Side-chain changes in a minibinder for the pEK499-p136 HEPN domain-containing protein

The starting design was a 65-residue minibinder that laid its first helix across the target, the pEK499-p136 HEPN domain-containing protein from Gammaproteobacteria, with further contacts from its second helix and a phenylalanine-rich tail. All structures and binding effects here come from building and scoring models, not from measurement.

Target sequence: MQCQGGTVEKPEENMVNAGILFMFTAWLQSQMSDLIIFSQNKNFIPDFIATPERVPSDFHKKRVEYWEKHFGPVKNEFKEEFSNLLTDAEKKDVEEIYHLRNMIAHAHVSTGRNYMLYRPFGGPQREQKLIADLNLQPVADQSDPMILKLEFWRKEVFTNASNLIERFDQICLKKVADHLGVPHGRIR

Starting binder: MSLRELAAELFYYYILYRDAKRDKDSGFSPKDIKKFKKGFKKLLRLFKKELRKNGYDFDFFFFFF

Modelled complex:
């Protein structure tokens, strides 16, 4: 039994909250992709603004190319494309969102449990990056596997993740959208 | 269904699909895997529709598979 918080929460609430965060990180990925497309194809912007009820064909063709990409490559391209516009804090925020998305997407989920277990894969260098990016405690014995217990039913855990997502959308993505002259109005 | 309920159902279908693809001993056939993917896509349409009711007029795609 891994209910270490001393409270018993319904396993359903953990899945709801994880699902909400998962869907919102996918939405952020889609926004980053659109902004990259607009930055590389600025001639699409006037038509996109003029026809908000439909997606212009040339823009849609570019979107389809991004639908095949994982979050990691997309966020790397986003940081590169807007490197002169993004602050170091904003670059760190997207790395934290990337880790949040990966933890949710790859965690072990047991029926009836109010937590998920995430084992970082890709070796010690990936674990060290995760520790650094999330300001975690270093592993005392490097031979011990890192396992993270994810308890999204906890108010502070969910609120911190939600605030990270909202800050990235409302500050970083809005700033990039404003810079390009495209409308922003994503997560509400 | 509410946005919260839809989010949970989408995540359950994602987990089913992920685990069925990762574990050859899961007992799920390729037809079962297709069924999970179709179920996820149907729920995604409902989720987008519910988002628009709540004032989010932005089309997005969801690409996990």
């Amino acid at each position: 039994m891994q209910c270490q918080g001393g409270t018993v929460e319904k396993p359903e609430e953990n899945m709801v909250n994880a699902g909400i965060l998962f869907m919102f990180t996918a939405w952020l990925q889609s926004q980053m992709s659109d902004l990259i497309i607009f930055s590389q194809n600025k001639n699409f912007i006037p038509d996109f603004i003029a026809t908000p009820e439909r997606v212009p064909s040339d823009f849609h063709k570019k979107r389809v190319e991004y639908w095949e990409k994982h979050f990691g490559p997309v966020k790397n391209e986003f940081k590169e494309e807007f490197s002169n516009l993004l602050t170091d804090a904003e670059k760190k925020d997207v790395e934290e969102i990337y880790h949040l998305r990966n933890m949710i997407a790859h965690a072990h989920v047991s029926t009836g449990r109010n937590y998920m277990l995430y084992r970082p894969f890709g070796g010690p260098q990936r674990e060290q990056k995760l520790i650094a990016d999330l300001n975690l405690q270093p592993v005392a014995d490097q031979s011990d596997p890192m396992i993270l217990k994810l308890e999204f039913w906890r108010k502070e855990v969910f609120t911190n993740a939600s605030n990270l997502i909202e800050r990235f959308d409302q500050i970083c993505l809005k700033k990039v959208a404003d810079h390009l002259g495209v409308p922003h109005g994503r997560i509400r | 269904m509410s946005l919260r309920e839809l989010a949970a159902e989408l995540f359950y279908y994602y987990i089913l699909y992920r685990d069925a693809k990762r574990d050859k001993d899961s007992g799920f056939s390729p037809k079962d895997i297709k069924k999970f993917k179709k179920g996820f896509k149907k729920l995604l349409r409902l989720f987008k529709k519910e988002l628009r009711k709540n004032g989010y007029d932005f089309d997005f795609f969801f690409f996990f598979f």

Along the first helix, binder Arg4, Ala7, Ala8 and Leu10 followed the target helix from Val16 to Met23. Binder Phe11 occupied a hydrophobic pocket, while Tyr14 and Arg18 hydrogen-bonded to the target backbone around Ala105. The tail spread over target Phe22, Met23, Trp27 and Trp67. Each step modified the template, meaning the best design up to that point.

Step 1 was Ala8Leu/Phe64Tyr. Binder Ala8 lay against target Val16, while Phe64 had no consistent partner. Predicted binding was much weaker, and the binder could not be placed reliably. Leucine may be too bulky where the helices meet, though its effect was not isolated.

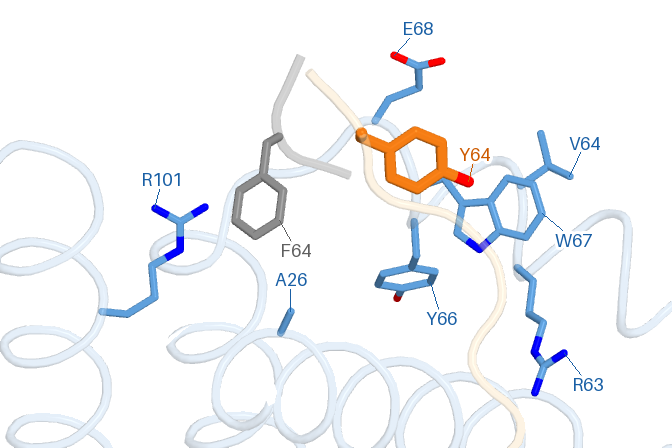
Phe64Tyr, overlaid on the earlier pose near target Tyr66, Trp67 and Glu68, with the old side chain gray, the new one orange and target residues blue. Throughout, dashed lines are the polar contacts of just the one model drawn; a bond that most other predictions lack is treated as absent in the text.

In step 2, Phe11Tyr altered the ring enclosed by target Met15, Ala18, Gly19, Phe22, Ile104 and Met116. The modelled interface improved, and this became the template. Tyrosine kept that packing, reached target Val109 and hydrogen-bonded to the backbone of Ile104; binder Asp59 also met target Trp67. The added hydroxyl probably satisfies a polar backbone group at the edge of an otherwise greasy pocket.

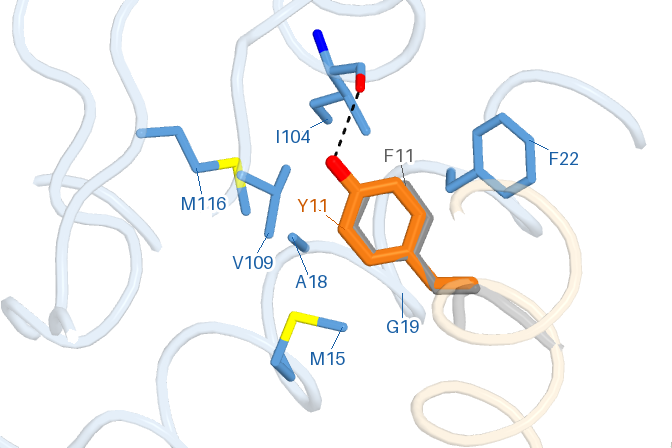
Phe11Tyr among target Met15, Phe22, Ile104, Val109 and Met116.

Step 3 introduced Tyr14Trp/Phe47Leu. Binder Tyr14 touched target Phe22 and Ala105, bonding to the latter's backbone, and Phe47 in the second helix touched target Met23. The variant scored far below the template. Both replacements kept those contacts, but the binder shifted, separating its Asp59 from target Trp67 and its Phe62 from target Met23. Resizing these side chains may have unseated the tail.

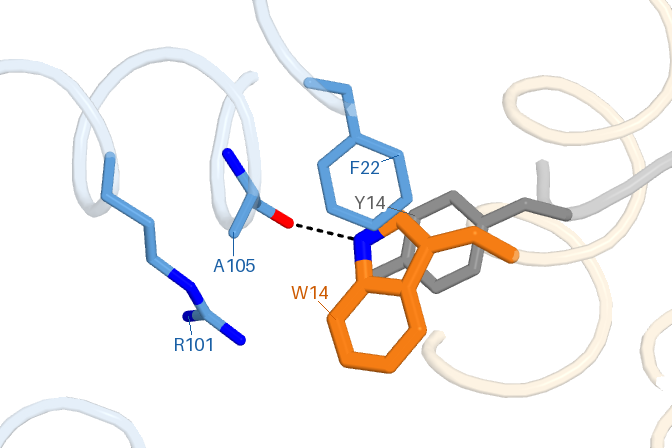
Tyr14Trp beside target Phe22, Arg101 and Ala105.

Step 4, Phe62Leu, changed a tail residue resting on target Phe22, Met23 and Ala26. It was predicted to weaken binding. Leucine retained the latter two but lost Phe22, suggesting that an aromatic ring spans this patch better.

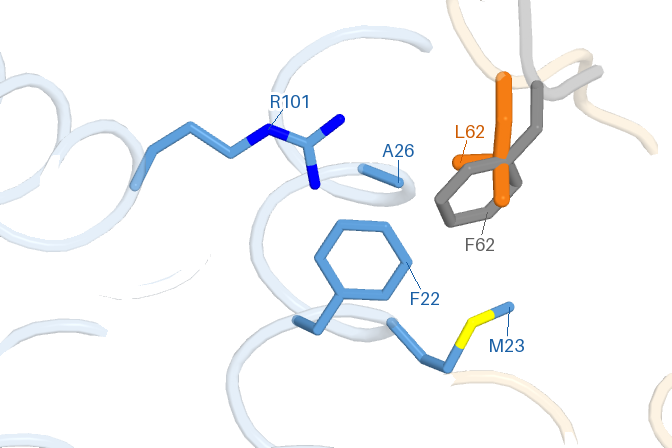
Phe62Leu with target Phe22, Met23 and Ala26.

Ala8Leu/Arg18Leu followed in step 5. Binder Ala8 touched target Met15 and Val16, while Arg18 lay against target His106 and bonded to the backbone of Ala105 and Ala107. The modelled interface deteriorated sharply, leaving no dependable placement. A leucine side chain cannot supply those hydrogen bonds, and crowding at position 8 was again a possible contributor.

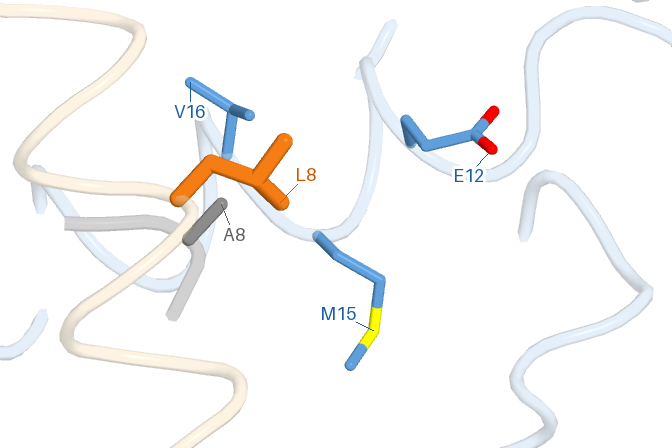
Ala8Leu near target Glu12, Met15 and Val16.

Step 6 made Phe61His, where the binder's tail leaned on target Trp67. Predicted binding was essentially unchanged, so the template stayed. Histidine rested on the same tryptophan, apparently serving as well as the phenyl ring.

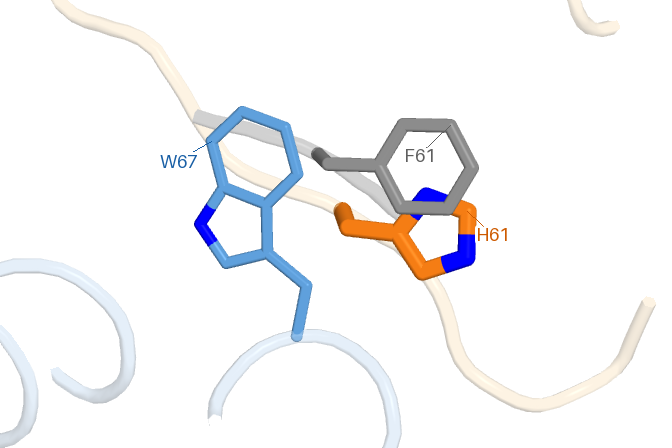
Phe61His against target Trp67.

Step 7 combined Phe61His/Phe63Ser. Both phenylalanines contacted target Trp67, and the second also reached Glu68. The pair was predicted to strengthen binding and was carried forward. Binder His61 stayed on target Trp67 and gained a backbone-mediated hydrogen bond with Ser30. Binder Ser63 only grazed the target, and Asp59 left target Trp67. Since histidine alone had been neutral, removing the bulky ring at 63 may have let the tail settle, perhaps in cooperation with His61.

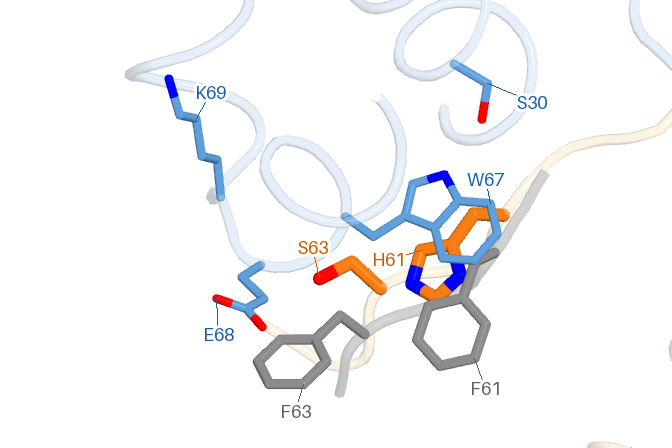
Phe61His/Phe63Ser with target Ser30, Trp67, Glu68 and Lys69.

In step 8, the substitutions were Arg4Leu/Tyr14Met. Binder Arg4 then formed a salt bridge with target Glu13 and touched Val16, while Tyr14 held target Phe22 and Ala105. Predicted binding was far weaker, with no convincing bound arrangement. Losing the charge, the hydrogen-bonding ring or both could account for it.

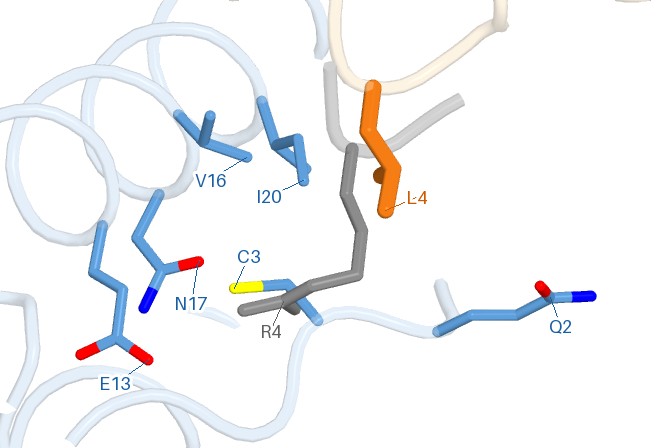
Arg4Leu near target Glu13, Val16, Asn17 and Ile20.

Step 9, Tyr11Glu/Phe62Tyr, replaced the binder's pocket tyrosine and the tail ring lying on target Phe22 and Met23. This design scored far below the template, and its position on the target was uncertain. Burying a carboxylate among hydrophobic residues is a likely cost, although the new hydroxyl at 62 may also have mattered.

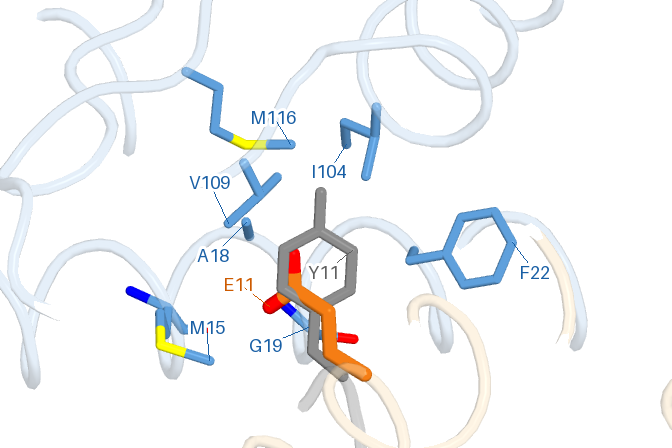
Tyr11Glu among target Met15, Phe22, Ile104 and Met116.

Step 10 brought Ile15Pro/Phe40Gln. Binder Ile15 sat against target Val109, and Phe40 just brushed target Met23. The pair was predicted to impair binding severely, and no reliable complex emerged. Proline probably disrupts the first helix, while glutamine could loosen the binder's own hydrophobic packing.

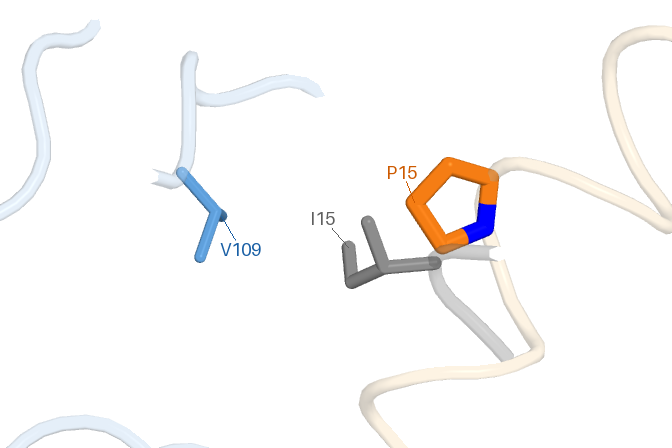
Ile15Pro beside target Val109.

Step 11 was Asp59Glu/His61Ser. Binder Asp59 touched target Arg188, and His61 engaged target Ser30 and Trp67. The modelled interface deteriorated. Glutamate lay against target Arg63, while serine at 61 kept Trp67 but lost the Ser30 bond. Binder Ser63 gained a bond to the backbone of target Lys69, perhaps too little to compensate for the missing ring.

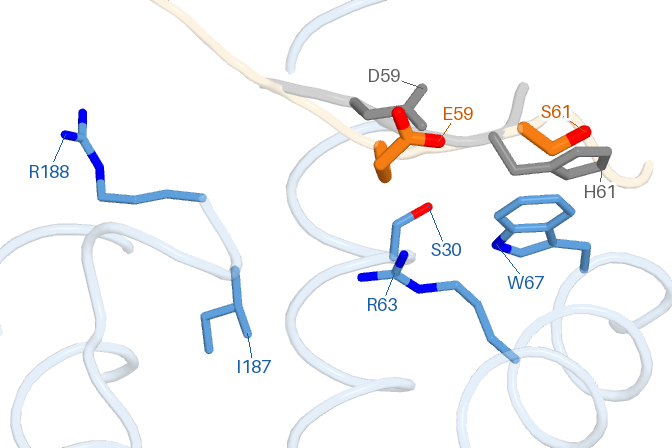
Asp59Glu/His61Ser with target Ser30, Arg63, Trp67 and Arg188.

With Arg18His/Phe60Gln, step 12 changed the arginine bonded to target Ala105 and Ala107 and the ring nestled against target Met23, Ala26 and Trp27. Predicted binding was much weaker, and the binder found no well-defined seat. Histidine may be too short to reach that backbone, and glutamine too polar for the hydrophobic patch.

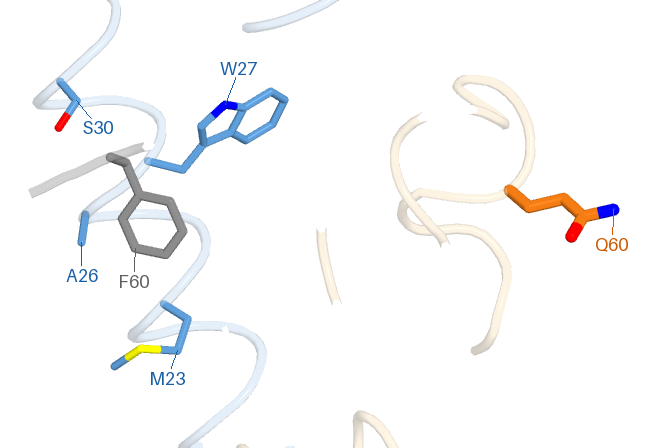
Phe60Gln, overlaid on the earlier pose, with target Met23, Ala26, Trp27 and Ser30.

Step 13, Ala8Gly, removed the methyl group facing target Met15 and Val16. The variant scored about level with the template and was not kept. Glycine made only glancing contact, but binder Arg4 bonded to target Asn17 and binder Tyr12 met target Met15, possibly offsetting the loss.

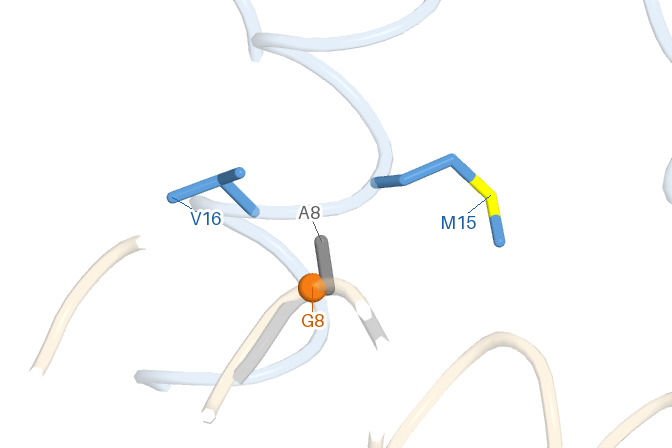
Ala8Gly opposite target Met15 and Val16.

Step 14 paired Phe40Arg/Phe58Val. Binder Phe40 skimmed target Met23, and Phe58 rested on target Trp27. The modelled interface deteriorated markedly. Neither replacement held a steady contact, and binder Ala8 lost target Met15. Valine probably lacks the reach for Trp27, and arginine may fit poorly in hydrophobic surroundings.

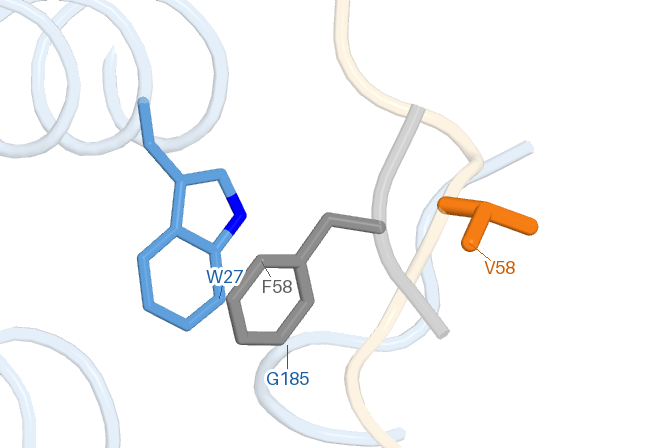
Phe58Val near target Trp27 and Gly185.

In step 15, Phe58Met/Asp59Glu changed the residues touching target Trp27 and Arg188, respectively. Predicted binding was stronger, making this the template. The binder shifted, with Met58 spanning target Phe24 and Trp27, Glu59 on target Trp67 and Phe40 on target Phe22. Binder His61 exchanged its bond with target Ser30 for a backbone-to-backbone bond with Ala26, and also touched Gln29. Flexible methionine may fit the aromatic pair well, but the credit cannot be divided between the substitutions.

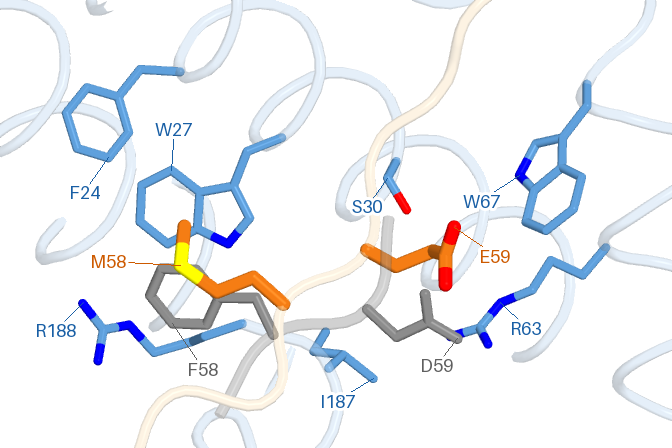
Phe58Met/Asp59Glu with target Phe24, Trp27, Trp67 and Arg188.

Step 16 introduced Ala8Gly/Phe64Gln. Binder Ala8 still touched target Met15 and Val16, and Phe64 now lay on target Phe22. The pair was predicted to weaken binding greatly. Glycine scarcely touched, glutamine had no stable partner, and the binder moved. Despite some new contacts, the tail lost its hold on target Phe24 and part of its grip on Ala26. Glycine had been neutral in the previous template, which casts suspicion on Phe64Gln without proving it responsible.

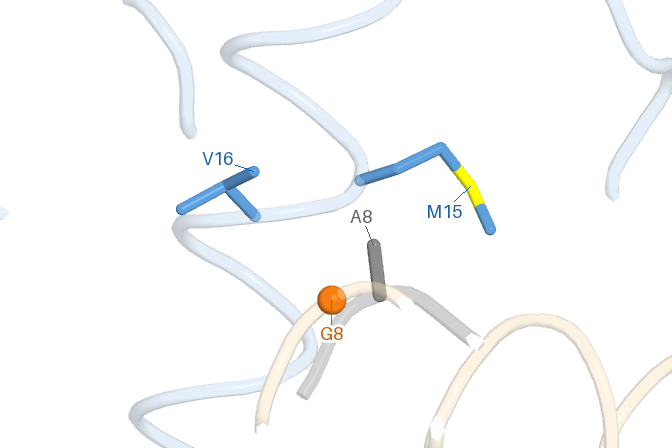
Ala8Gly beside target Met15 and Val16.

Step 17, Arg52Lys, altered a second-helix residue with no persistent target contact. It scored below the template. Lysine likewise had no steady partner, yet binder His61 lost its bonds to the backbone of target Tyr66 and Trp67, and binder Glu59 traded target Trp67 for a bond with Ser30. Contacts at position 52 do not explain this.

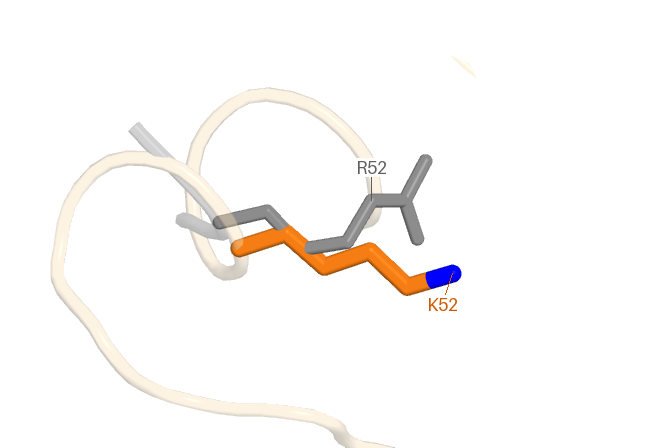
Arg52Lys, with no target residue near enough to draw.

The best design came from step 15. It carried Phe11Tyr/Phe58Met/Asp59Glu/Phe61His/Phe63Ser and scored far above the start, with a confidently predicted interface.

Final binder: MSLRELAAELYYYYILYRDAKRDKDSGFSPKDIKKFKKGFKKLLRLFKKELRKNGYDMEFHFSFF

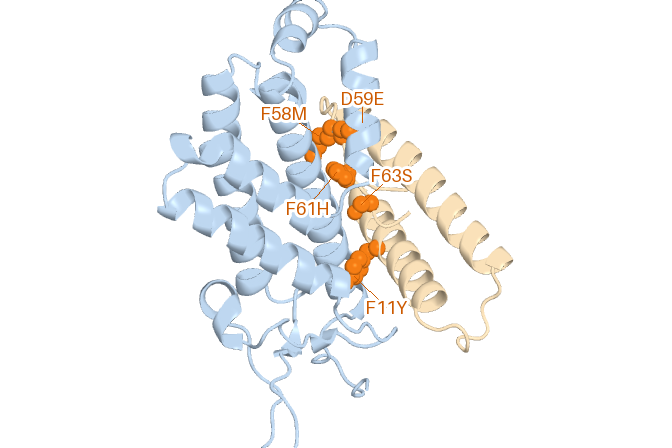
The final complex, with the target pale blue, the binder pale orange and side chains that differ from the start as orange spheres.

The predictions favor an unbroken first helix that combines hydrophobic packing with hydrogen bonds to the target backbone at Ile104, Ala105 and Ala107. Binder Tyr11 has the clearest support; Tyr14, Ile15 and Arg18 also look worth keeping, though they were changed only in pairs. Position 8 appears to want a small side chain.

In the tail, they favor phenylalanines at 60, 62 and 64 over target Phe22, Met23, Ala26 and Trp27, and methionine at 58, accompanied by Glu59, against target Phe24 and Trp27. Polar residues suit 61 and 63: in the final model, binder His61 lay on target Trp67 and bonded to Gln29, Ser33 and nearby backbone, while binder Ser63 bonded to target Lys69 and His70. They argue against charge in the position 11 pocket, proline in the first helix, bulk at 8, and short or polar replacements for the tail's hydrophobic anchors.